Engineer: The target is a DUF3168 domain-containing protein from Corynebacterium.

Target sequence: MTDQRWGFPAHDDVVMNLLEDTFDTELVWVGSWEPDQDTADEYLATVIVTDNGYNTIDEERWATVEIEVQAEKRADAKRLAAEVATVLNALPGRDVRGVLVDDVVENTGPRMVGDIDHTKRTYGMVYTLAFRKQIVEGD

Starting nanobody, numbered sequentially along the chain: QVQLVESGGGLVQPGRSLRLSCAASGYTVSRVVMAWYRQAPGKQRELVASIYKNGLTNYADSVKGRFTISRDNGKNTVYLQMNSLKPEDTAVYYCNVFLLDYWGQGTQVTVSS

A model of the two together, with the target as the first chain:
Amino acid sequence: MTDQRWGFPAHDDVVMNLLEDTFDTELVWVGSWEPDQDTADEYLATVIVTDNGYNTIDEERWATVEIEVQAEKRADAKRLAAEVATVLNALPGRDVRGVLVDDVVENTGPRMVGDIDHTKRTYGMVYTLAFRKQIVEGD
Amino acid sequence: QVQLVESGGGLVQPGRSLRLSCAASGYTVSRVVMAWYRQAPGKQRELVASIYKNGLTNYADSVKGRFTISRDNGKNTVYLQMNSLKPEDTAVYYCNVFLLDYWGQGTQVTVSS
């Protein structure tokens, strides 16, 4: 158990925890970096969650993540990206492992990203999450 | 060695209900995303409902409010309760683990007067 603190949650961790609690992590790799090829090959898809900064307004933090869904088959990347979007859009007013998420804004829904090497099919999306200060786990 | 066995389909009149069952082996239904799909003749297979690891559910717009996906972890079984059935719901229904390309024979649902 980590120490608790009064503050704002780490928004990229919140999103990664949500995705790990939502999807089968034996089939879908979730992380904040692209896994090496040997690791990626063990999974049907990867989801990469990137911290894209935040602003604090009136004691609320509005924090943005960029999410990339990658798979060998375009249909799989598209399907998973759509489900990630669905789960994020359903998140307002709910918690992720005790962390309350006040609101979610879809800045850019899933879109296909050009792939110059043709080994992966990528869908990108951008979401902003709103948090109040709360008791959160220390890192 | 995944096996997914759908059952509970049949011929029913519009407005009636059916409950489909999906008995799973090789996967624990509470640890994966389970989904129901359907395929009508001449159409592409479409997602009907999903139940995620954390118990959240999602539905196609055409079935929202009429269909309910659920699971019984003790029986390792997923259900689709289909109420207020319409002729448009006629299809072969399949269950699957999300993202796997493994399909059984499905169960036929026919809604006809």

All structures and binding effects here come from computation, not measurement.

In the binder's CDR2, S50 only grazes the target's E83. Does S50K weaken the interaction?

Analyst: Yes, it is predicted to weaken it. Lysine might seem a natural partner for E83, but the mutant has no reliable modelled pose, so there are no contacts to explain the result. The starting sequence remains the working design.

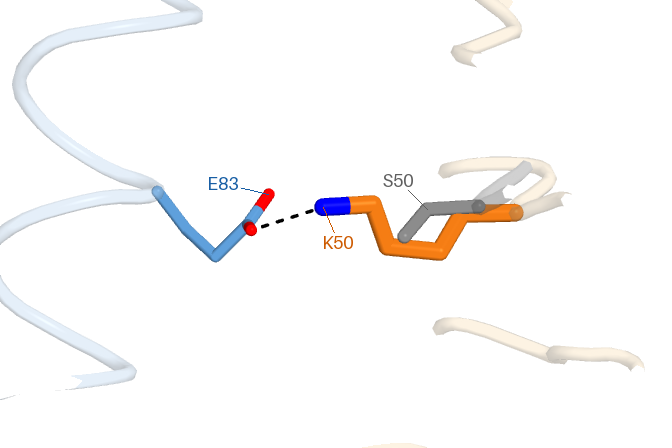
S50K near the target's E83, with the old side chain gray, the new one orange and target residues blue. The close-ups each come from a single predicted structure, whose polar contacts are dashed; the discussion ignores those that don't recur across predictions.

Engineer: The binder's N54, also in CDR2, rests against the target's D21, and their backbones share a hydrogen bond. Does N54R make the association less stable?

Analyst: Yes, the predicted association becomes far less stable, and no dependable pose emerges. Asparagine often supports tight turns, so replacing it may disturb the loop's shape. N54 stays.

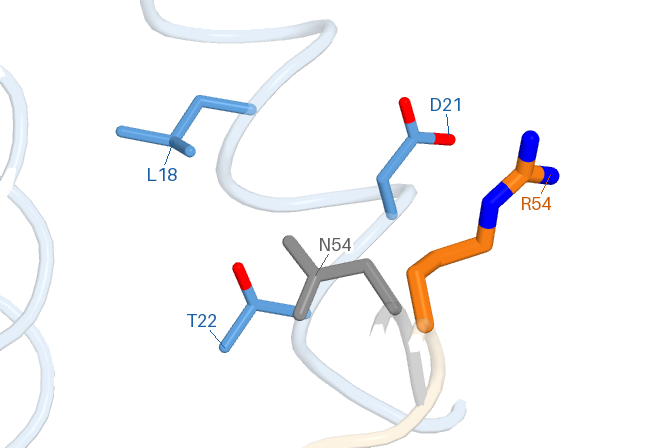
N54R beside the target's L18, D21 and T22.

Engineer: In CDR3, F98 lies against the target's F23 and the helix residues R79, L80 and E83. Verdict on F98G?

Analyst: Detrimental in the prediction. Glycine just brushes R79. The binder's Y52 loses its hydrogen bond to E83 and its L99 leaves D76, although its L56 gains contact with A90. Removing the ring probably leaves a gap and loosens the neighbouring contacts, so F98 is kept.

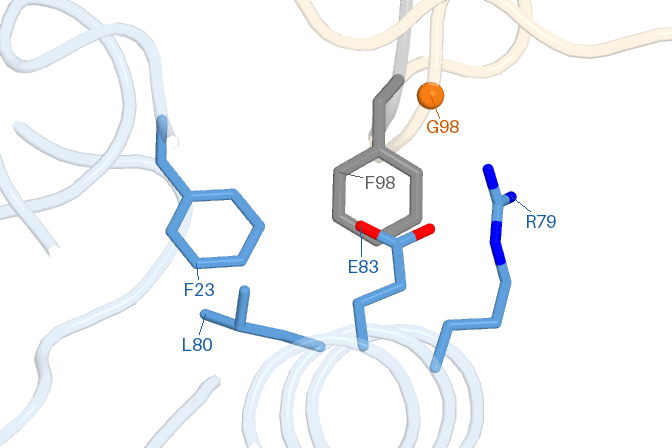
F98G with the target's F23, R79, L80 and E83.

Engineer: Further along CDR3, L100 contacts L27 in a target loop. Does L100Y weaken the interaction?

Analyst: Yes, the modelled interaction is weaker. Tyrosine gives up L27 and makes only a glancing contact with the target's R79. A branched hydrocarbon seems to fit against L27 better than a larger ring with a polar tip. The working design is unchanged.

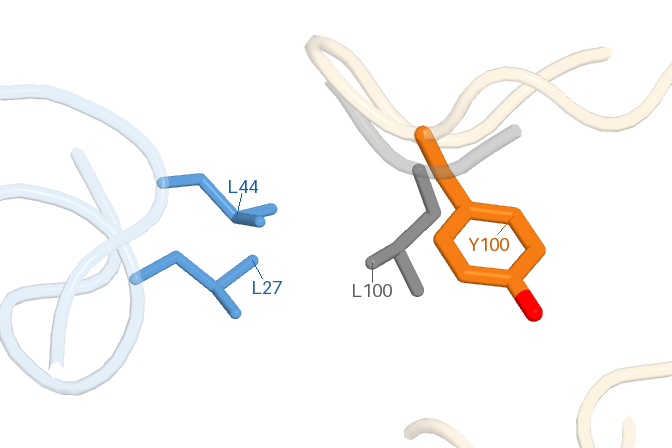
L100Y near the target's L27 and L44.

Engineer: Back in CDR2, L56 leans on the target's R94. Does L56W make the association less stable?

Analyst: No, association is predicted to become far more stable. Tryptophan keeps R94 and also reaches the target's L18, V87, A90 and L91. Those helix residues form a hydrophobic patch, and the broad indole ring probably buries surface that leucine leaves exposed. This mutant becomes the working design.

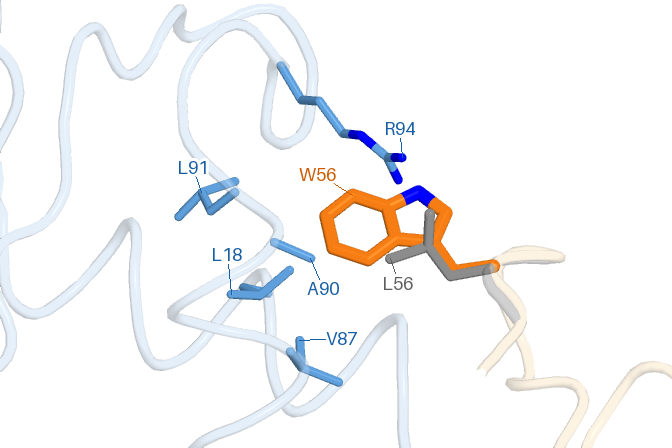
L56W with the target's L18, V87, A90, L91 and R94.

Engineer: In that design, the binder's F98 touches the target's R79, L80 and E83. Verdict on F98E?

Analyst: Computed to be detrimental. The glutamate sits close to the target's E83, which carries the same charge. The binder's Y52 again loses its hydrogen bond to E83, while its L99 picks up L44. Repulsion may contribute, but glycine also does poorly here, so losing the ring is the likely common cause. F98 stays.

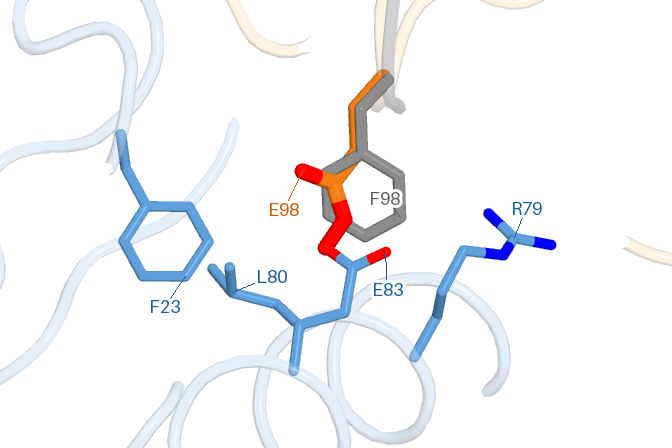
F98E among the target's F23, R79, L80 and E83.

Engineer: The binder's S50 skims E83, while Y52 in the same CDR hydrogen-bonds to E83 and nestles against the target's T22, F23, E83 and V87. Do S50T and Y52R together weaken the interaction?

Analyst: Yes, the predicted weakening is large, and the binder has no trustworthy pose. Arginine could be a poor replacement for a ring beside the nonpolar F23 and V87, but the two substitutions cannot be judged separately. Neither is kept.

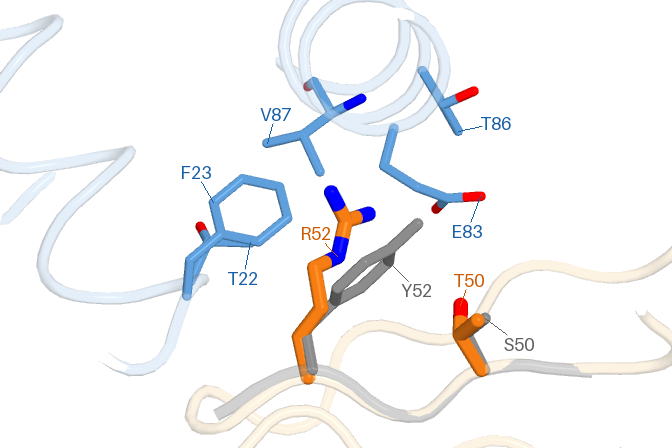
Y52R and S50T, laid onto the earlier design's pose, with the target's T22, F23, E83, T86 and V87.

Engineer: With S50 left alone, does Y52I, at that same site between the target's T22, F23, E83 and V87, make the association less stable?

Analyst: Yes, much less stable in the model. Isoleucine retains T22 and V87 but loses F23 and E83, including the hydrogen bond. The binder's W56 also slips off V87 and A90. CDR1 gains contacts, Y27 and R31 with the target's D24 and V33 with T22, but they do not compensate. Hydrophobicity alone appears insufficient here, and Y52 is retained.

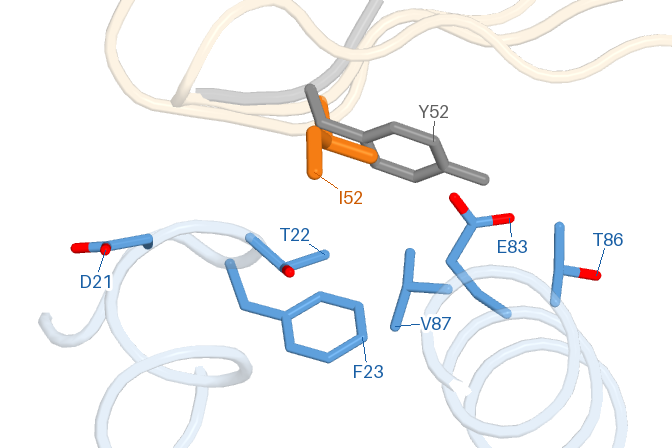
Y52I with the target's D21, T22, F23, E83, T86 and V87.

Engineer: The binder's W56 covers the target's L18, V87, A90, L91 and R94. Verdict on W56T?

Analyst: Strongly detrimental, by prediction. Threonine scarcely reaches R94 and leaves the hydrophobic patch, though the binder's F98 regains F23. Tryptophan outperforms both leucine and threonine, which suggests that this position needs a large nonpolar surface. W56 stays.

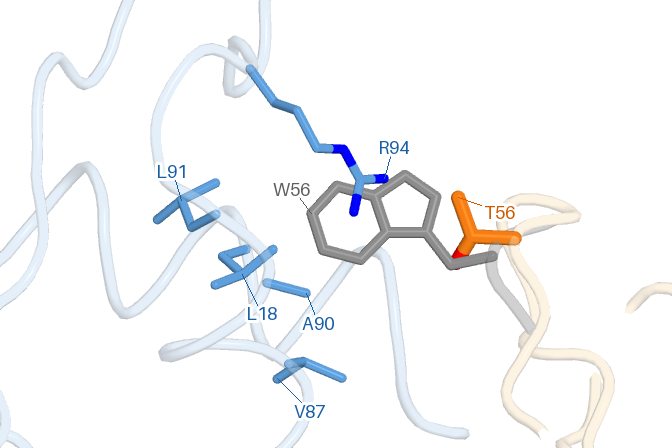
W56T facing the target's L18, V87, A90, L91 and R94.

Engineer: K53 in CDR2 hydrogen-bonds to the backbone of the target's E20 and F23, touches D21 and T22, and makes a backbone-to-backbone hydrogen bond with T22. Does K53V weaken the interaction?

Analyst: No, the predicted interaction is essentially unaffected. Valine keeps the backbone bond with T22 and sits against T22 and F23. That nonpolar contact may offset the lost hydrogen bonds, or the backbone pairing may be what matters most. With no clear gain, the working design keeps K53.

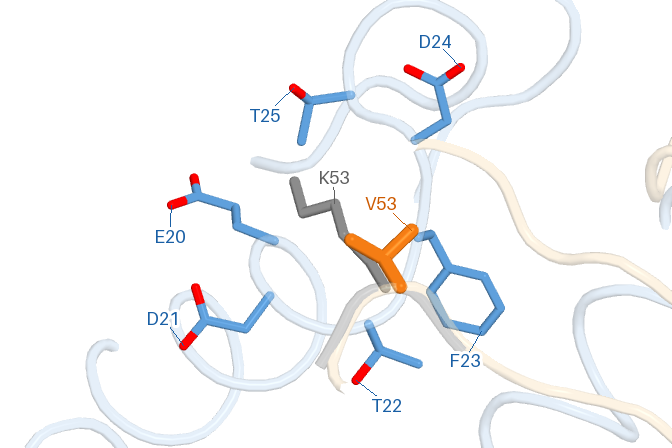
K53V alongside the target's E20, D21, T22, F23, D24 and T25.

Engineer: Y27 in CDR1 lightly touches the target's D24 and L27, and L99 in CDR3 rests on D76. Do Y27L and L99V together make the association less stable?

Analyst: Yes, it is expected to be less stable. The binder's new L27 has no persistent target contact, and V99 only brushes V28, D76, R79 and L80. The binder's L100 gains L44. Both smaller side chains may fall short of the surface, but either substitution could be responsible. Both are dropped.

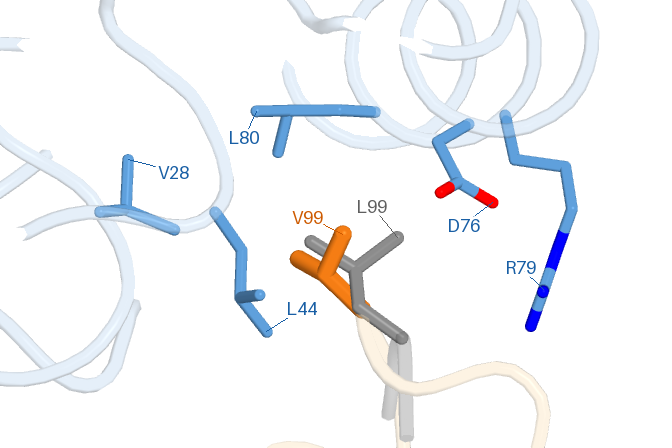
L99V with the target's V28, L44, D76, R79 and L80.

Engineer: The binder's Y27 has only those faint contacts with D24 and L27, as S50 does with E83. Verdict on Y27K combined with S50E?

Analyst: Beneficial in the prediction. K27 forms salt bridges with the target's D24 and E26, and the binder's F98 regains F23. E50, however, places a negative charge near E83. Lysine pairing with the acidic loop is a plausible source of the gain, but neither substitution appears alone, so E50 could be helping, harmless or costly. Both enter the working design.

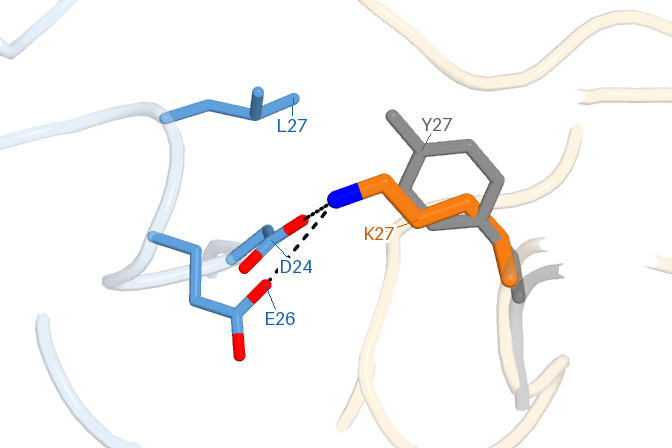
Y27K beside the target's D24, E26 and L27.

Engineer: The binder's Y52 still contacts T22, F23 and V87 and hydrogen-bonds to E83. Does Y52W weaken the interaction?

Analyst: Yes, it is predicted to weaken it greatly. Tryptophan keeps a hydrogen bond to E83 and contacts the target's T22, T86 and V87, but it no longer lies against F23 or E83. Isoleucine loses that packing too, so the site appears to need tyrosine's particular shape, and the hydrogen bond alone is not enough. Y52 remains.

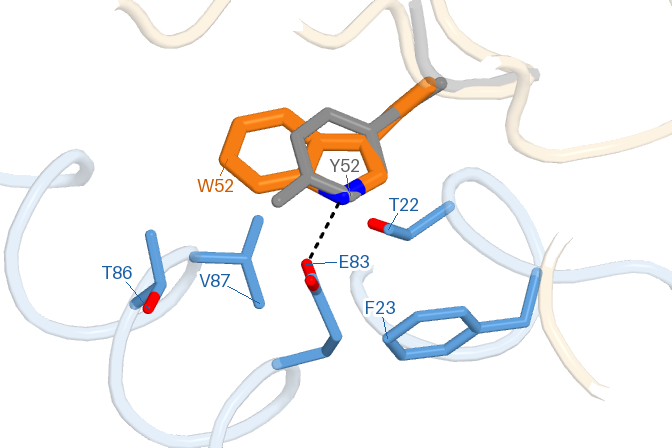
Y52W with the target's T22, F23, E83, T86 and V87.

Engineer: V32 in CDR1 sits against the target's D24. Does V32T make the association less stable?

Analyst: No, the computed association becomes more stable. Threonine preserves the contact and adds a hydrogen bond to D24, while the binder's K53 now also leans on F23. Threonine is about the size of valine, so it probably gives the aspartate a polar partner without disturbing the fit. V32T joins the working design.

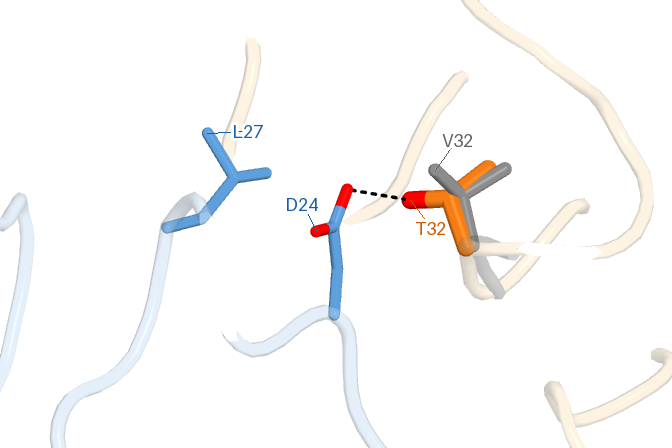
V32T near the target's D24 and L27.

Engineer: Next door, the binder's V33 touches the target's F23. Verdict on V33M?

Analyst: Predicted to be neutral. Methionine holds on to F23 and extends to E83. Either nonpolar side chain seems adequate against the ring, and extra contact with a charged residue apparently adds little. V33 stays.

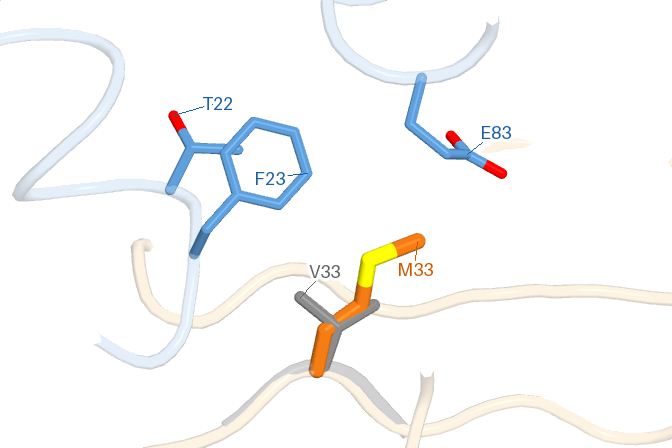
V33M with the target's T22, F23 and E83.

Engineer: The binder's N54 still has its contact and backbone hydrogen bond with the target's D21. Does N54A weaken the interaction?

Analyst: Yes, the modelled interaction is far weaker. Alanine keeps both contacts with D21, yet the binder's Y52 and K53 lose their hold on the target's F23, including K53's hydrogen bond to its backbone. Since both a small and a large replacement fare badly, asparagine may be shaping CDR2 so that its neighbours meet the target. N54 is kept.

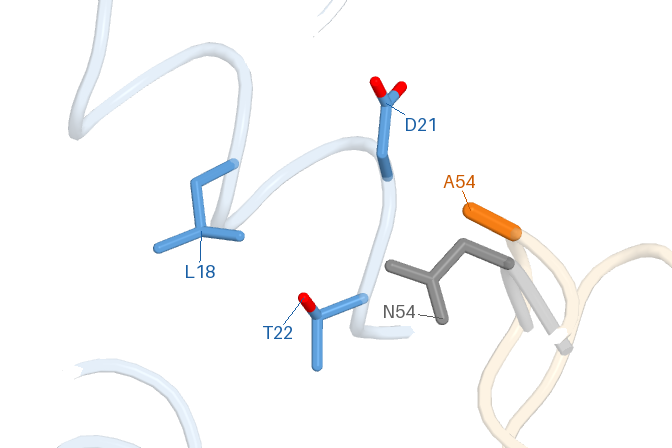
N54A beside the target's L18, D21 and T22.

Engineer: In CDR3, L99 rests on the target's D76. Does L99W make the association less stable?

Analyst: Yes, predicted stability falls. Tryptophan touches more of the target, reaching V28, L44, A45, D76 and L80, and the binder's N58 gains T86. These contacts do not explain the decline, though the bulky ring may be an awkward fit. L99 stays.

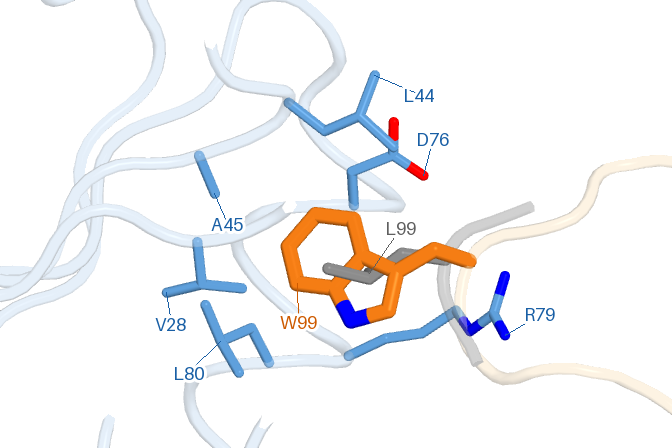
L99W among the target's V28, L44, A45, D76, R79 and L80.

Engineer: Which design is best overall?

Analyst: The working design carrying Y27K, V32T, S50E and L56W. It is predicted to bind far better than the start, and its interface is modelled with confidence.

Final sequence: QVQLVESGGGLVQPGRSLRLSCAASGKTVSRTVMAWYRQAPGKQRELVAEIYKNGWTNYADSVKGRFTISRDNGKNTVYLQMNSLKPEDTAVYYCNVFLLDYWGQGTQVTVSS

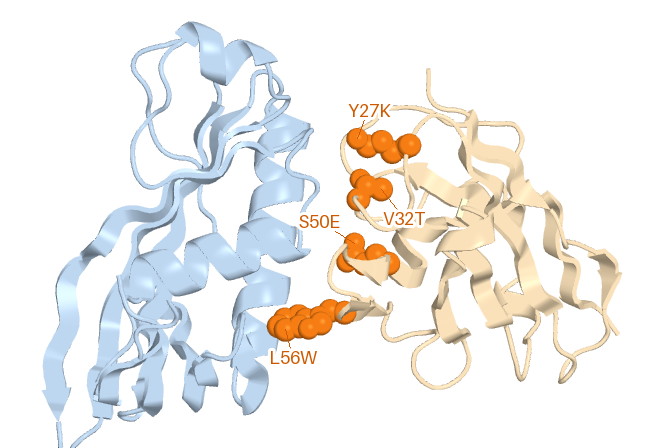
The final complex, with the target pale blue, the binder pale orange and side chains that differ from the start as orange spheres.

Engineer: What does this target want from a binder?

Analyst: The predictions favor an interface carried by CDR2: tryptophan at 56 over the target's hydrophobic patch of L18, V87, A90 and L91, tyrosine at 52 against F23 and hydrogen-bonded to E83, and asparagine at 54, probably for the loop's shape. In CDR3 they favor phenylalanine at 98 between F23 and the helix bearing L80, with leucines at 99 and 100.

The target's acidic loop appears to suit polar partners in CDR1: threonine at 32 for D24, and probably lysine at 27 for D24 and E26, although that lysine's effect is not separated from E50's. Position 33 tolerates methionine, and 53 tolerates valine.

The predictions argue against shrinking 56, removing the ring at 98, replacing Y52 or N54, and putting lysine at 50. They also argue against large rings at 99 and 100, since added bulk pays off only at 56, where it covers a matching hydrophobic surface.